# Mutations at the interface of a minibinder for a surface antigen domain

The surface that the binder covers is a mixed one: strands with nonpolar and glycine positions, a few arginines, and a nearby helix end and loop. It belongs to a surface antigen domain-containing protein from Pseudomonadota, and the sequence used may be one domain of it. The binder is an 80-residue minibinder.

Target sequence: MAIAIGGLFGAIAGNQIGQQLDEADRAMAGHSLQQSLETSPVGTASGWTNPDSGNSGQTVPTRTFATSNGTPCREFTTTVNVGGQSQEAYGTACRQADGSWKITN

Starting binder sequence: DEKEKVKKKMEEAIKEMKEIIKKIEGKDSDVAIEVKESFNEMIKSLKILQKDPISPVIMKEIIDDYLEIIEEFKKKLLKN

Co-folded model of the target and the binder:
Amino acid sequence: MAIAIGGLFGAIAGNQIGQQLDEADRAMAGHSLQQSLETSPVGTASGWTNPDSGNSGQTVPTRTFATSNGTPCREFTTTVNVGGQSQEAYGTACRQADGSWKITN
Amino acid sequence: DEKEKVKKKMEEAIKEMKEIIKKIEGKDSDVAIEVKESFNEMIKSLKILQKDPISPVIMKEIIDDYLEIIEEFKKKLLKN
């Protein structure tokens, strides 16, 4: 699960703000992203909160489409709140045969 | 039955695209060529998708996206 979002959080983690996410934060974020992409309607936010770190995040799917090969894909925004600051990232993920969502980029 | 409603909506989208392709079959403007190619690809994709076990929520959103694309192409055809 966390591997599928590594590219997205790699961009955020490359910023000083993203590097403040601990391992539990990243695991919660990864699980939350997978759940959001699998179940949330476009425009509906869902997220995670880590009470130990005080960090949080959310994902909002923004568009759902299919490739010419019939593969479901979703565009989304994700927000991470760390140390009173937020970072926003945009991504596209496509559903794999095993049911996981893989970020494309 | 949400799953069946989504399936019927998908079938109607395919039918509409096929009817439009047939109506513009003899036209070879840039817009007509683009519509024929795009609708043929979308029909192929939707037929594959009919067998995919994704949730009705995701399926409905894909179909709604295709319906928006269909309407945009219909507007382009009317302008040309």

On the target, Phe65, Gly70 and Pro72 form a largely nonpolar patch, with Thr64 and Ser68 close by. Arg63, Arg74 and Arg95 add positive charge, while Glu38, Pro41 and Val42 line another edge. The starting binder meets this surface with its second and third helices and the loop between them. Structures and outcomes alike come from computer prediction, and none has been tested in a laboratory. Each trial alters the best design so far, and its mutations carry forward only if the new design ranks better.

1. What happens if isoleucine 48 to alanine, valine 57 to serine and aspartate 65 to glycine are made together? In the binder's second helix, Ile48 rests against target Gly70. In the third, Val57 lies against target Pro41 and Asp65 forms a salt bridge with target Arg63. The trio ranks far worse, and the best design so far is unchanged. The prediction settles on no dependable placement, so there are no new contacts to read. Lost nonpolar surface and lost charge pairing probably both matter, but the trial cannot divide the blame.

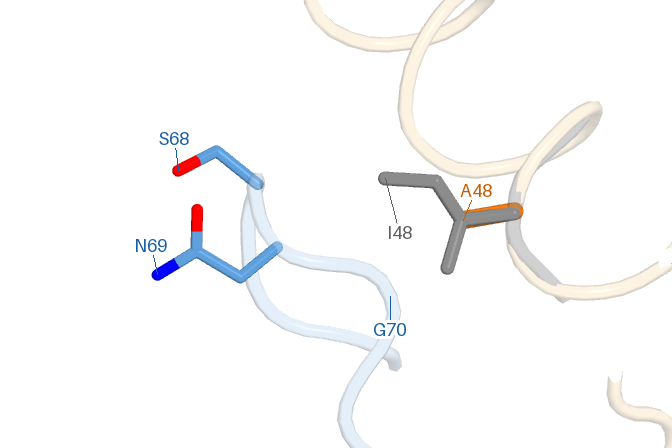
Isoleucine 48 to alanine, with the variant laid onto the earlier design's pose, near target Ser68, Asn69 and Gly70; the old side chain is gray, the new one orange and the target's residues blue. Each close-up shows one of several predicted models, with close polar atoms joined by dashes; only those that persist from model to model count as bonds in the text.

2. Can the nonpolar contacts take larger, aromatic side chains? The mutations are glutamate 41 to aspartate, leucine 49 to phenylalanine and isoleucine 62 to phenylalanine. Binder Glu41 and Leu49 are in the second helix, touching target Ser68 and target Gly70 and Pro72 respectively. Ile62, in the third, lies against target Thr64, Phe65 and Pro72. The combination is predicted to be strongly deleterious and is dropped. No reliable bound arrangement emerges. The added bulk of two phenylalanines may not fit, though the shorter acid at 41 changes too.

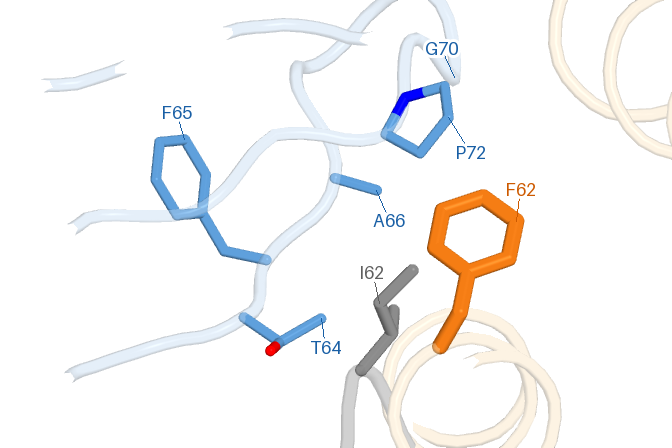
Isoleucine 62 to phenylalanine, with target Thr64, Phe65, Ala66, Gly70 and Pro72.

3. How much does the exact shape of a side chain matter? Here glutamate 41 to aspartate is paired with leucine 49 to isoleucine, both in the binder's second helix. Glu41 touches target Ser68, and Leu49 covers target Gly70 and Pro72. The pair is predicted to be neutral, so neither mutation is carried forward. Asp41 now only grazes Ser68, while Ile49 keeps both of its neighbors and also reaches target Ala66. Leucine and isoleucine are equally large and equally nonpolar, which likely explains why the exchange is tolerated.

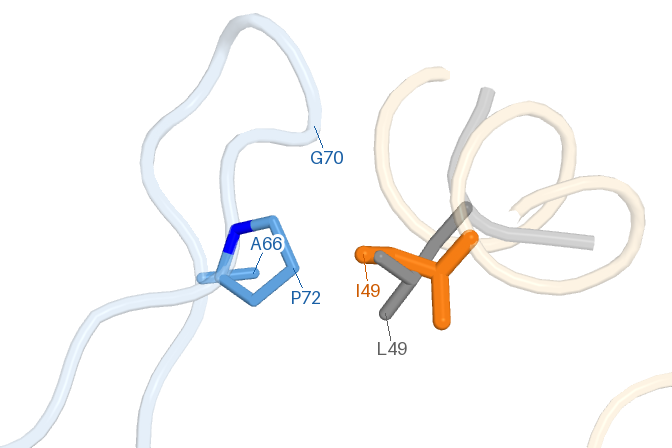
Leucine 49 to isoleucine, with target Ala66, Gly70 and Pro72.

4. Does it matter where along the second helix the nonpolar bulk sits? Serine 45 to leucine adds some, and leucine 49 to alanine removes some. The side chain of binder Ser45 hydrogen-bonds to the backbone of target Thr67, and Leu49 covers target Gly70 and Pro72. This swap ranks far worse and is not kept. The binder no longer finds a trustworthy position on the target. Leucine cannot replace serine's hydrogen bond, and alanine offers Pro72 less surface; either loss, or both, could be responsible.

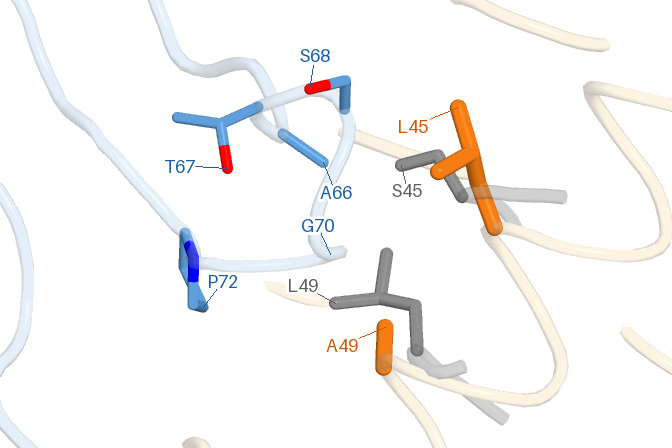
Serine 45 to leucine and leucine 49 to alanine, with target Ala66, Thr67, Ser68, Gly70 and Pro72.

5. What do serine 45 to lysine and isoleucine 62 to threonine do together? Binder Ser45, in the second helix, makes its hydrogen bond to the backbone of target Thr67. Ile62, in the third, rests against target Thr64, Phe65 and Pro72. Together they are predicted to be strongly deleterious, and the best design so far stands. The modelled complex loses its definition, leaving no contacts to compare. A plausible reason is that threonine is smaller and more polar than the isoleucine it replaces, but the new charge at 45 may contribute as much.

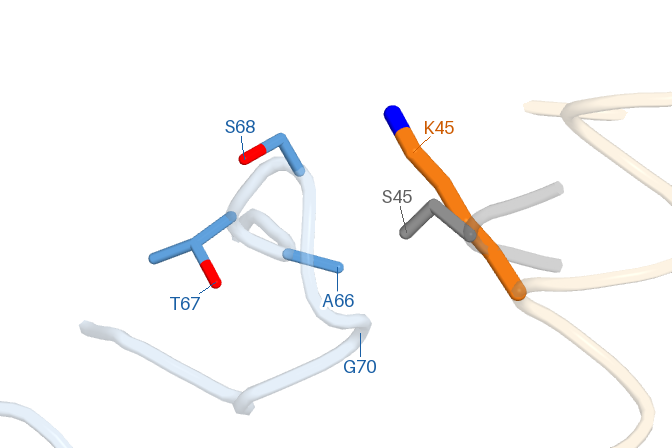
Serine 45 to lysine, with target Ala66, Thr67, Ser68 and Gly70.

6. Now consider leucine 49 to histidine with glutamate 61 to threonine. Binder Leu49 covers target Gly70 and Pro72. Glu61, in the third helix, does several jobs: a salt bridge with target Arg74, hydrogen bonds to Thr64 and to the backbone of Val42, and contact with both of those residues. Can the interface spare them? The double mutant ranks far worse and is set aside, with no convincing bound pose. Threonine has no charge to pair with Arg74, which probably hurts, although the loss of Leu49 is mixed into the result.

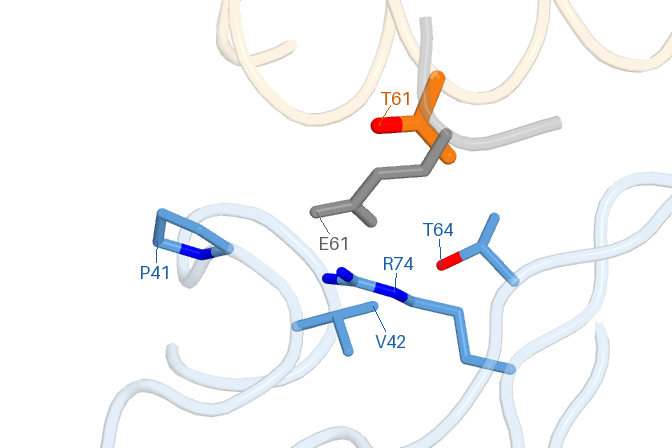
Glutamate 61 to threonine, with target Pro41, Val42, Thr64 and Arg74.

7. Could polar side chains serve in place of the two isoleucines? The mutations are isoleucine 48 to histidine, isoleucine 62 to glutamine and tyrosine 66 to methionine. Binder Ile48 lies against target Gly70, and Ile62 against target Thr64, Phe65 and Pro72. Tyr66, also in the third helix, makes only slight contact with target Ala66 and Thr67. The set is predicted to be strongly deleterious, so nothing carries over. The prediction cannot place the binder with assurance. Polar groups facing nonpolar target residues are a likely cost, but the share of each mutation is unknown.

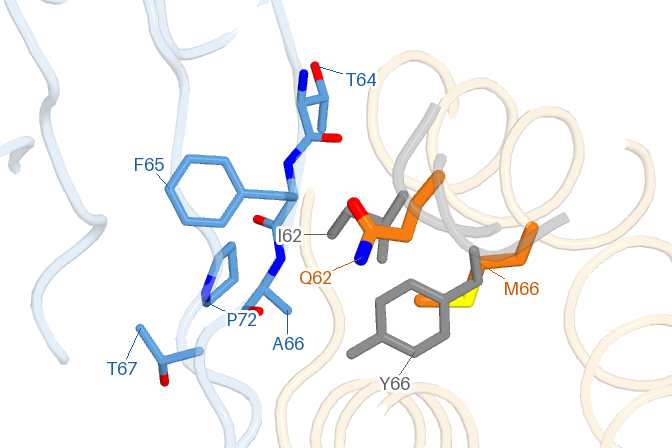
Isoleucine 62 to glutamine and tyrosine 66 to methionine, with target Thr64, Phe65, Ala66, Thr67 and Pro72.

8. What follows from isoleucine 48 to glutamine plus isoleucine 58 to tyrosine? The first again alters the binder's contact with target Gly70. The second sits in the third helix, where Ile58 lies against target Glu38. The pair ranks far worse, and the best design so far remains as it was. Once more the complex has no well-defined form. Tyrosine is considerably larger than isoleucine and glutamine is more polar, so crowding at 58 and a poorer match at 48 are both possible reasons.

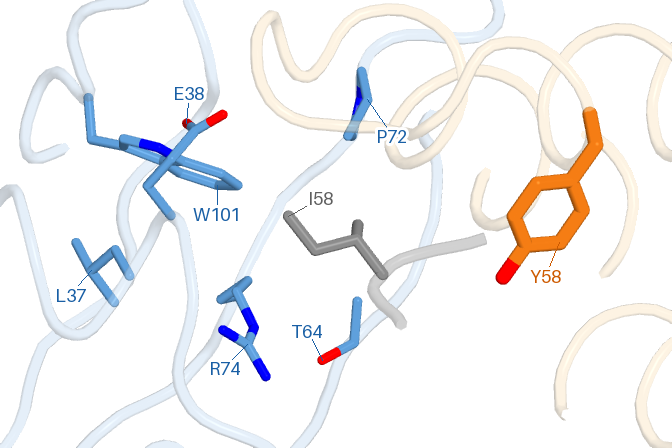
Isoleucine 58 to tyrosine, with the variant laid onto the earlier design's pose, near target Leu37, Glu38, Thr64, Pro72, Arg74 and Trp101.

9. At the junction between the helices, what do aspartate 52 to glutamine and isoleucine 54 to valine change? Binder Asp52, late in the second helix, only brushes target Pro72 and Arg95. Ile54, in the loop, rests against the same two residues. This design ranks better, and both mutations carry forward. The side chain of Gln52 now hydrogen-bonds to the backbone of target Gly70, while Val54 keeps both of its predecessor's contacts. The new hydrogen bond may account for the gain, though the two mutations are not separated.

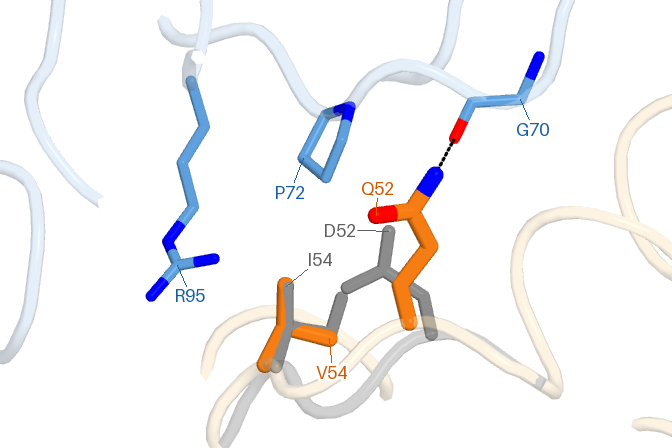
Aspartate 52 to glutamine and isoleucine 54 to valine, with target Gly70, Pro72 and Arg95.

10. Can nonpolar and aromatic groups stand in for two acids? The mutations are glutamate 41 to methionine, isoleucine 58 to valine and aspartate 65 to tyrosine. Binder Glu41 touches and hydrogen-bonds to target Ser68, Ile58 meets target Glu38, Arg74 and Trp101, and Asp65 pairs with target Arg63. The trio is predicted to be beneficial and becomes part of the best design so far. Met41 still touches Ser68, Val58 keeps Glu38 and Trp101, and Tyr65 lies against target Phe65 and Ala66. Binder Ser55, in the loop, gains contact and hydrogen bonds with Glu38, whereas Ser45 loses its bond to Thr67. Tyrosine's ring probably suits Phe65, but the credit is shared.

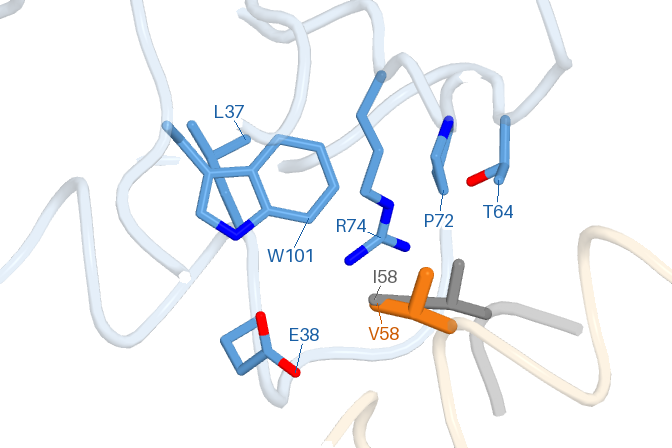
Isoleucine 58 to valine, with target Leu37, Glu38, Thr64, Pro72, Arg74 and Trp101.

11. What if glutamine 52 to aspartate and tyrosine 65 to aspartate put back two of the starting residues? In the current binder, Gln52 only skims target Arg95, while Tyr65 covers target Phe65 and Ala66. The reversal ranks far worse and is rejected. Yet Asp52 gains a salt bridge and a backbone hydrogen bond with Arg95, and Asp65 still touches Phe65 and hydrogen-bonds to the backbone of Ala66. Elsewhere, binder Pro53 loses its hydrogen bond to Arg95 and Ser55 its contacts with Glu38. Those losses may outweigh the new charge pair, but the contacts alone do not fully explain so large a drop.

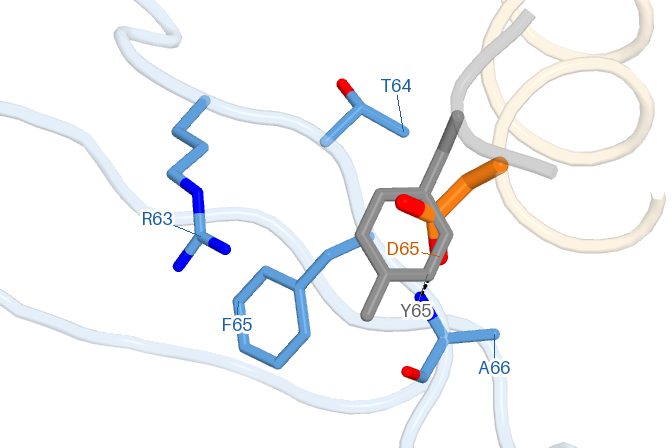
Tyrosine 65 to aspartate, with target Arg63, Thr64, Phe65 and Ala66.

12. How do valine 54 to arginine and glutamate 61 to tryptophan fare together? Binder Val54, in the loop, lies against target Arg95. Glu61 still holds its salt bridge with target Arg74 and its contacts and hydrogen bonds with Val42 and Thr64. The double mutant is predicted to be strongly deleterious and goes no further. No steady arrangement of the two proteins is found. Arginine brings positive charge toward Arg95, and tryptophan removes the negative charge facing Arg74; both changes are electrically unfavorable, and the trial does not rank them.

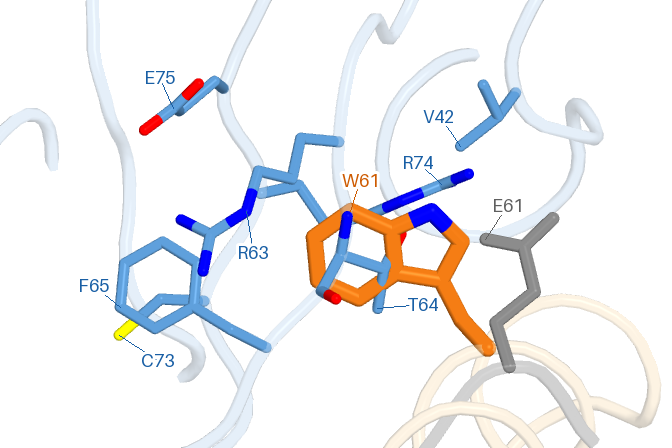
Glutamate 61 to tryptophan, with the variant laid onto the earlier design's pose, near target Val42, Arg63, Thr64, Phe65, Cys73, Arg74 and Glu75.

13. Would a different aromatic residue serve at the same place? Glutamate 61 to tyrosine is joined by methionine 41 to threonine. Binder Met41 touches target Ser68, and Glu61 has the same partners as before: Arg74, Val42 and Thr64. The result ranks far worse, so the best design so far is kept. Here the binder does find a place, but a shifted one. Tyr61 meets target Met28 and His31, with a hydrogen bond to His31, and Thr41 has no lasting contact. Binder Val57 leaves target Pro41, and Ile62 leaves target Ala66. Losing the charge that faces Arg74 may help to release the old pose.

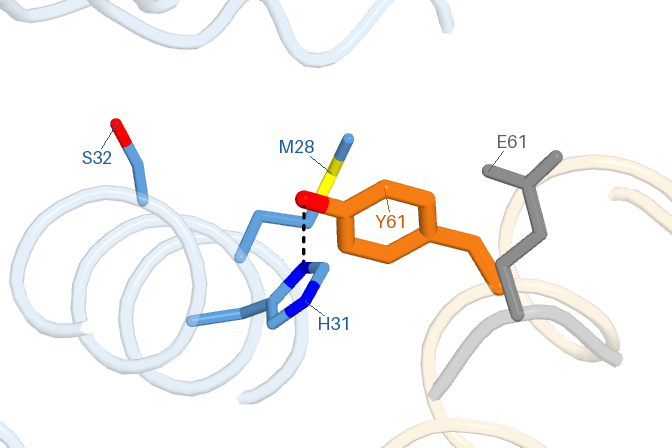
Glutamate 61 to tyrosine, with the old binder laid onto the new pose, near target Met28, His31 and Ser32.

14. Can a long, charged side chain do leucine's work? Leucine 49 to lysine comes with serine 45 to alanine. In the current binder Leu49 rests against target Pro72, and Ser45 has only a light touch on target Gly70. This pair ranks worse, though not by the widest margin, and is not adopted. Lys49 keeps Pro72 and adds a hydrogen bond to the backbone of Gly70, while Ala45 is as lightly placed as the serine was. However, binder Met41 leaves target Ser68 and Pro53 loses its hydrogen bond to Arg95. A charge in a nonpolar setting is a probable cost.

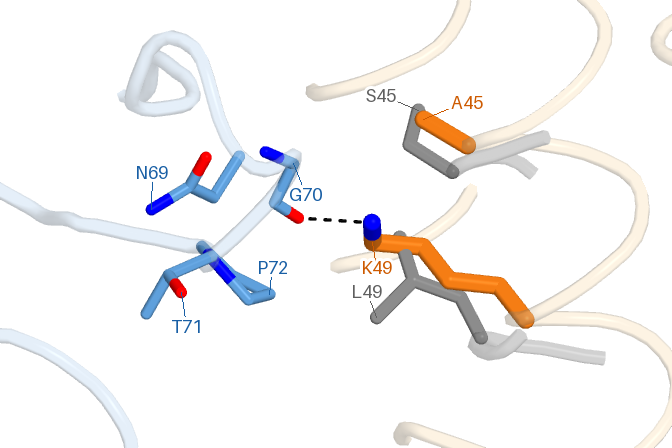
Leucine 49 to lysine and serine 45 to alanine, with target Asn69, Gly70, Thr71 and Pro72.

15. Target Glu38 is negative, so what does a positive partner do there? Serine 55 to arginine is made along with serine 45 to histidine. Binder Ser55 touches Glu38 and hydrogen-bonds to it through both backbone and side chain; Ser45 just reaches target Gly70. The two are predicted to be strongly deleterious, and neither is retained. Arg55 lies against Glu38 and Thr39 without the old hydrogen bonds, and His45 covers Asn69 and Gly70. Meanwhile binder Met41 and Leu49 lose Ser68 and Pro72. Opposite charge seems not to make up for these losses, whichever mutation causes them.

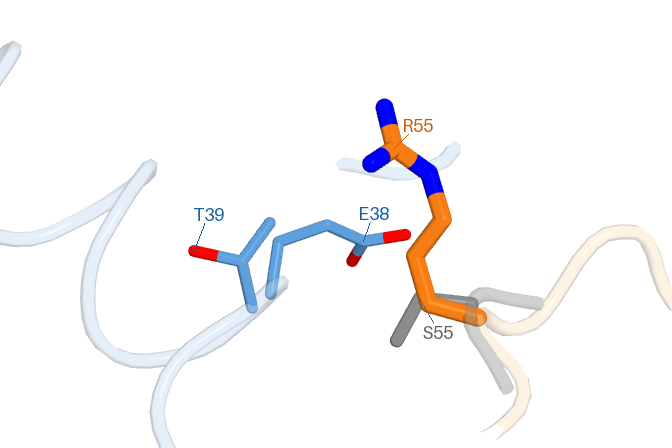
Serine 55 to arginine, with target Glu38 and Thr39.

16. Finally, what do methionine 41 to isoleucine and proline 53 to leucine do? Binder Met41 touches target Ser68, and Pro53, in the loop, offers a backbone hydrogen bond to target Arg95. The pair ranks better, and both mutations are carried forward. Ile41 now lies against target Asn69, and binder Ser45 settles more firmly against Gly70. Leu53 gives up the hydrogen bond and merely skirts Glu38 and Arg95. The new side chain at 41 is still nonpolar, which fits the earlier change there, but the contacts do not clearly explain the gain.

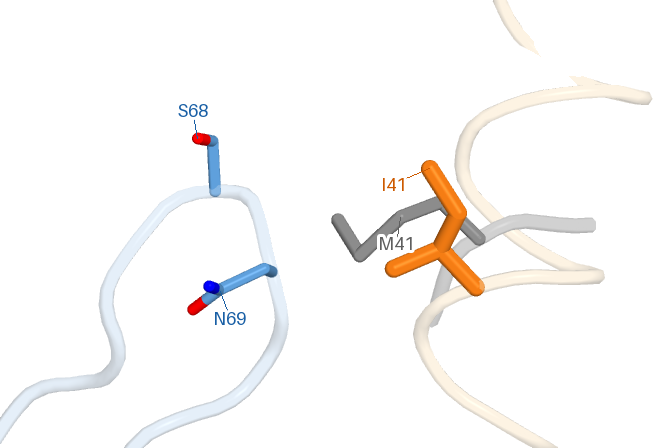
Methionine 41 to isoleucine, with target Ser68 and Asn69.

This last design is the best overall, and it is predicted to rank far better than the start. It differs at six positions: Ile41, Gln52, Leu53, Val54, Val58 and Tyr65.

Final binder sequence: DEKEKVKKKMEEAIKEMKEIIKKIEGKDSDVAIEVKESFNIMIKSLKILQKQLVSPVVMKEIIDYYLEIIEEFKKKLLKN

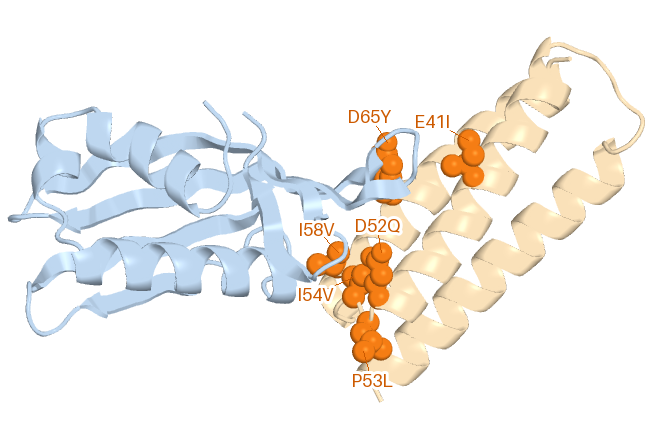
The whole final complex, with the target in pale blue, the binder in pale orange and the side chains that differ from the start as orange spheres.

What does this target want from a binder? The predictions favor a nonpolar core: Ile62 against target Thr64, Phe65, Ala66 and Pro72, with Leu49 on Pro72. At 49 isoleucine appears acceptable, while every design with phenylalanine, alanine, histidine or lysine there ranks lower. Beside this core they favor one well-placed acid, Glu61, facing Arg74, Thr64 and Val42; threonine, tryptophan and tyrosine all appear in designs that fall far behind. Tyrosine at 65 suits Phe65 and Ala66 better than aspartate or glycine, as far as combined mutations can show. Modest nonpolar side chains are favored at 41, 54 and 58, and small serines at 45 and 55, the latter hydrogen-bonding to Glu38.

The predictions advise against polar replacements at 48 and 62, arginine at 54 or 55, and the trust that one new salt bridge will rescue an interface, as Asp52 shows. Since every trial combines mutations, these are leanings about positions, not proven effects of single residues, and whether any of these designs binds remains unknown.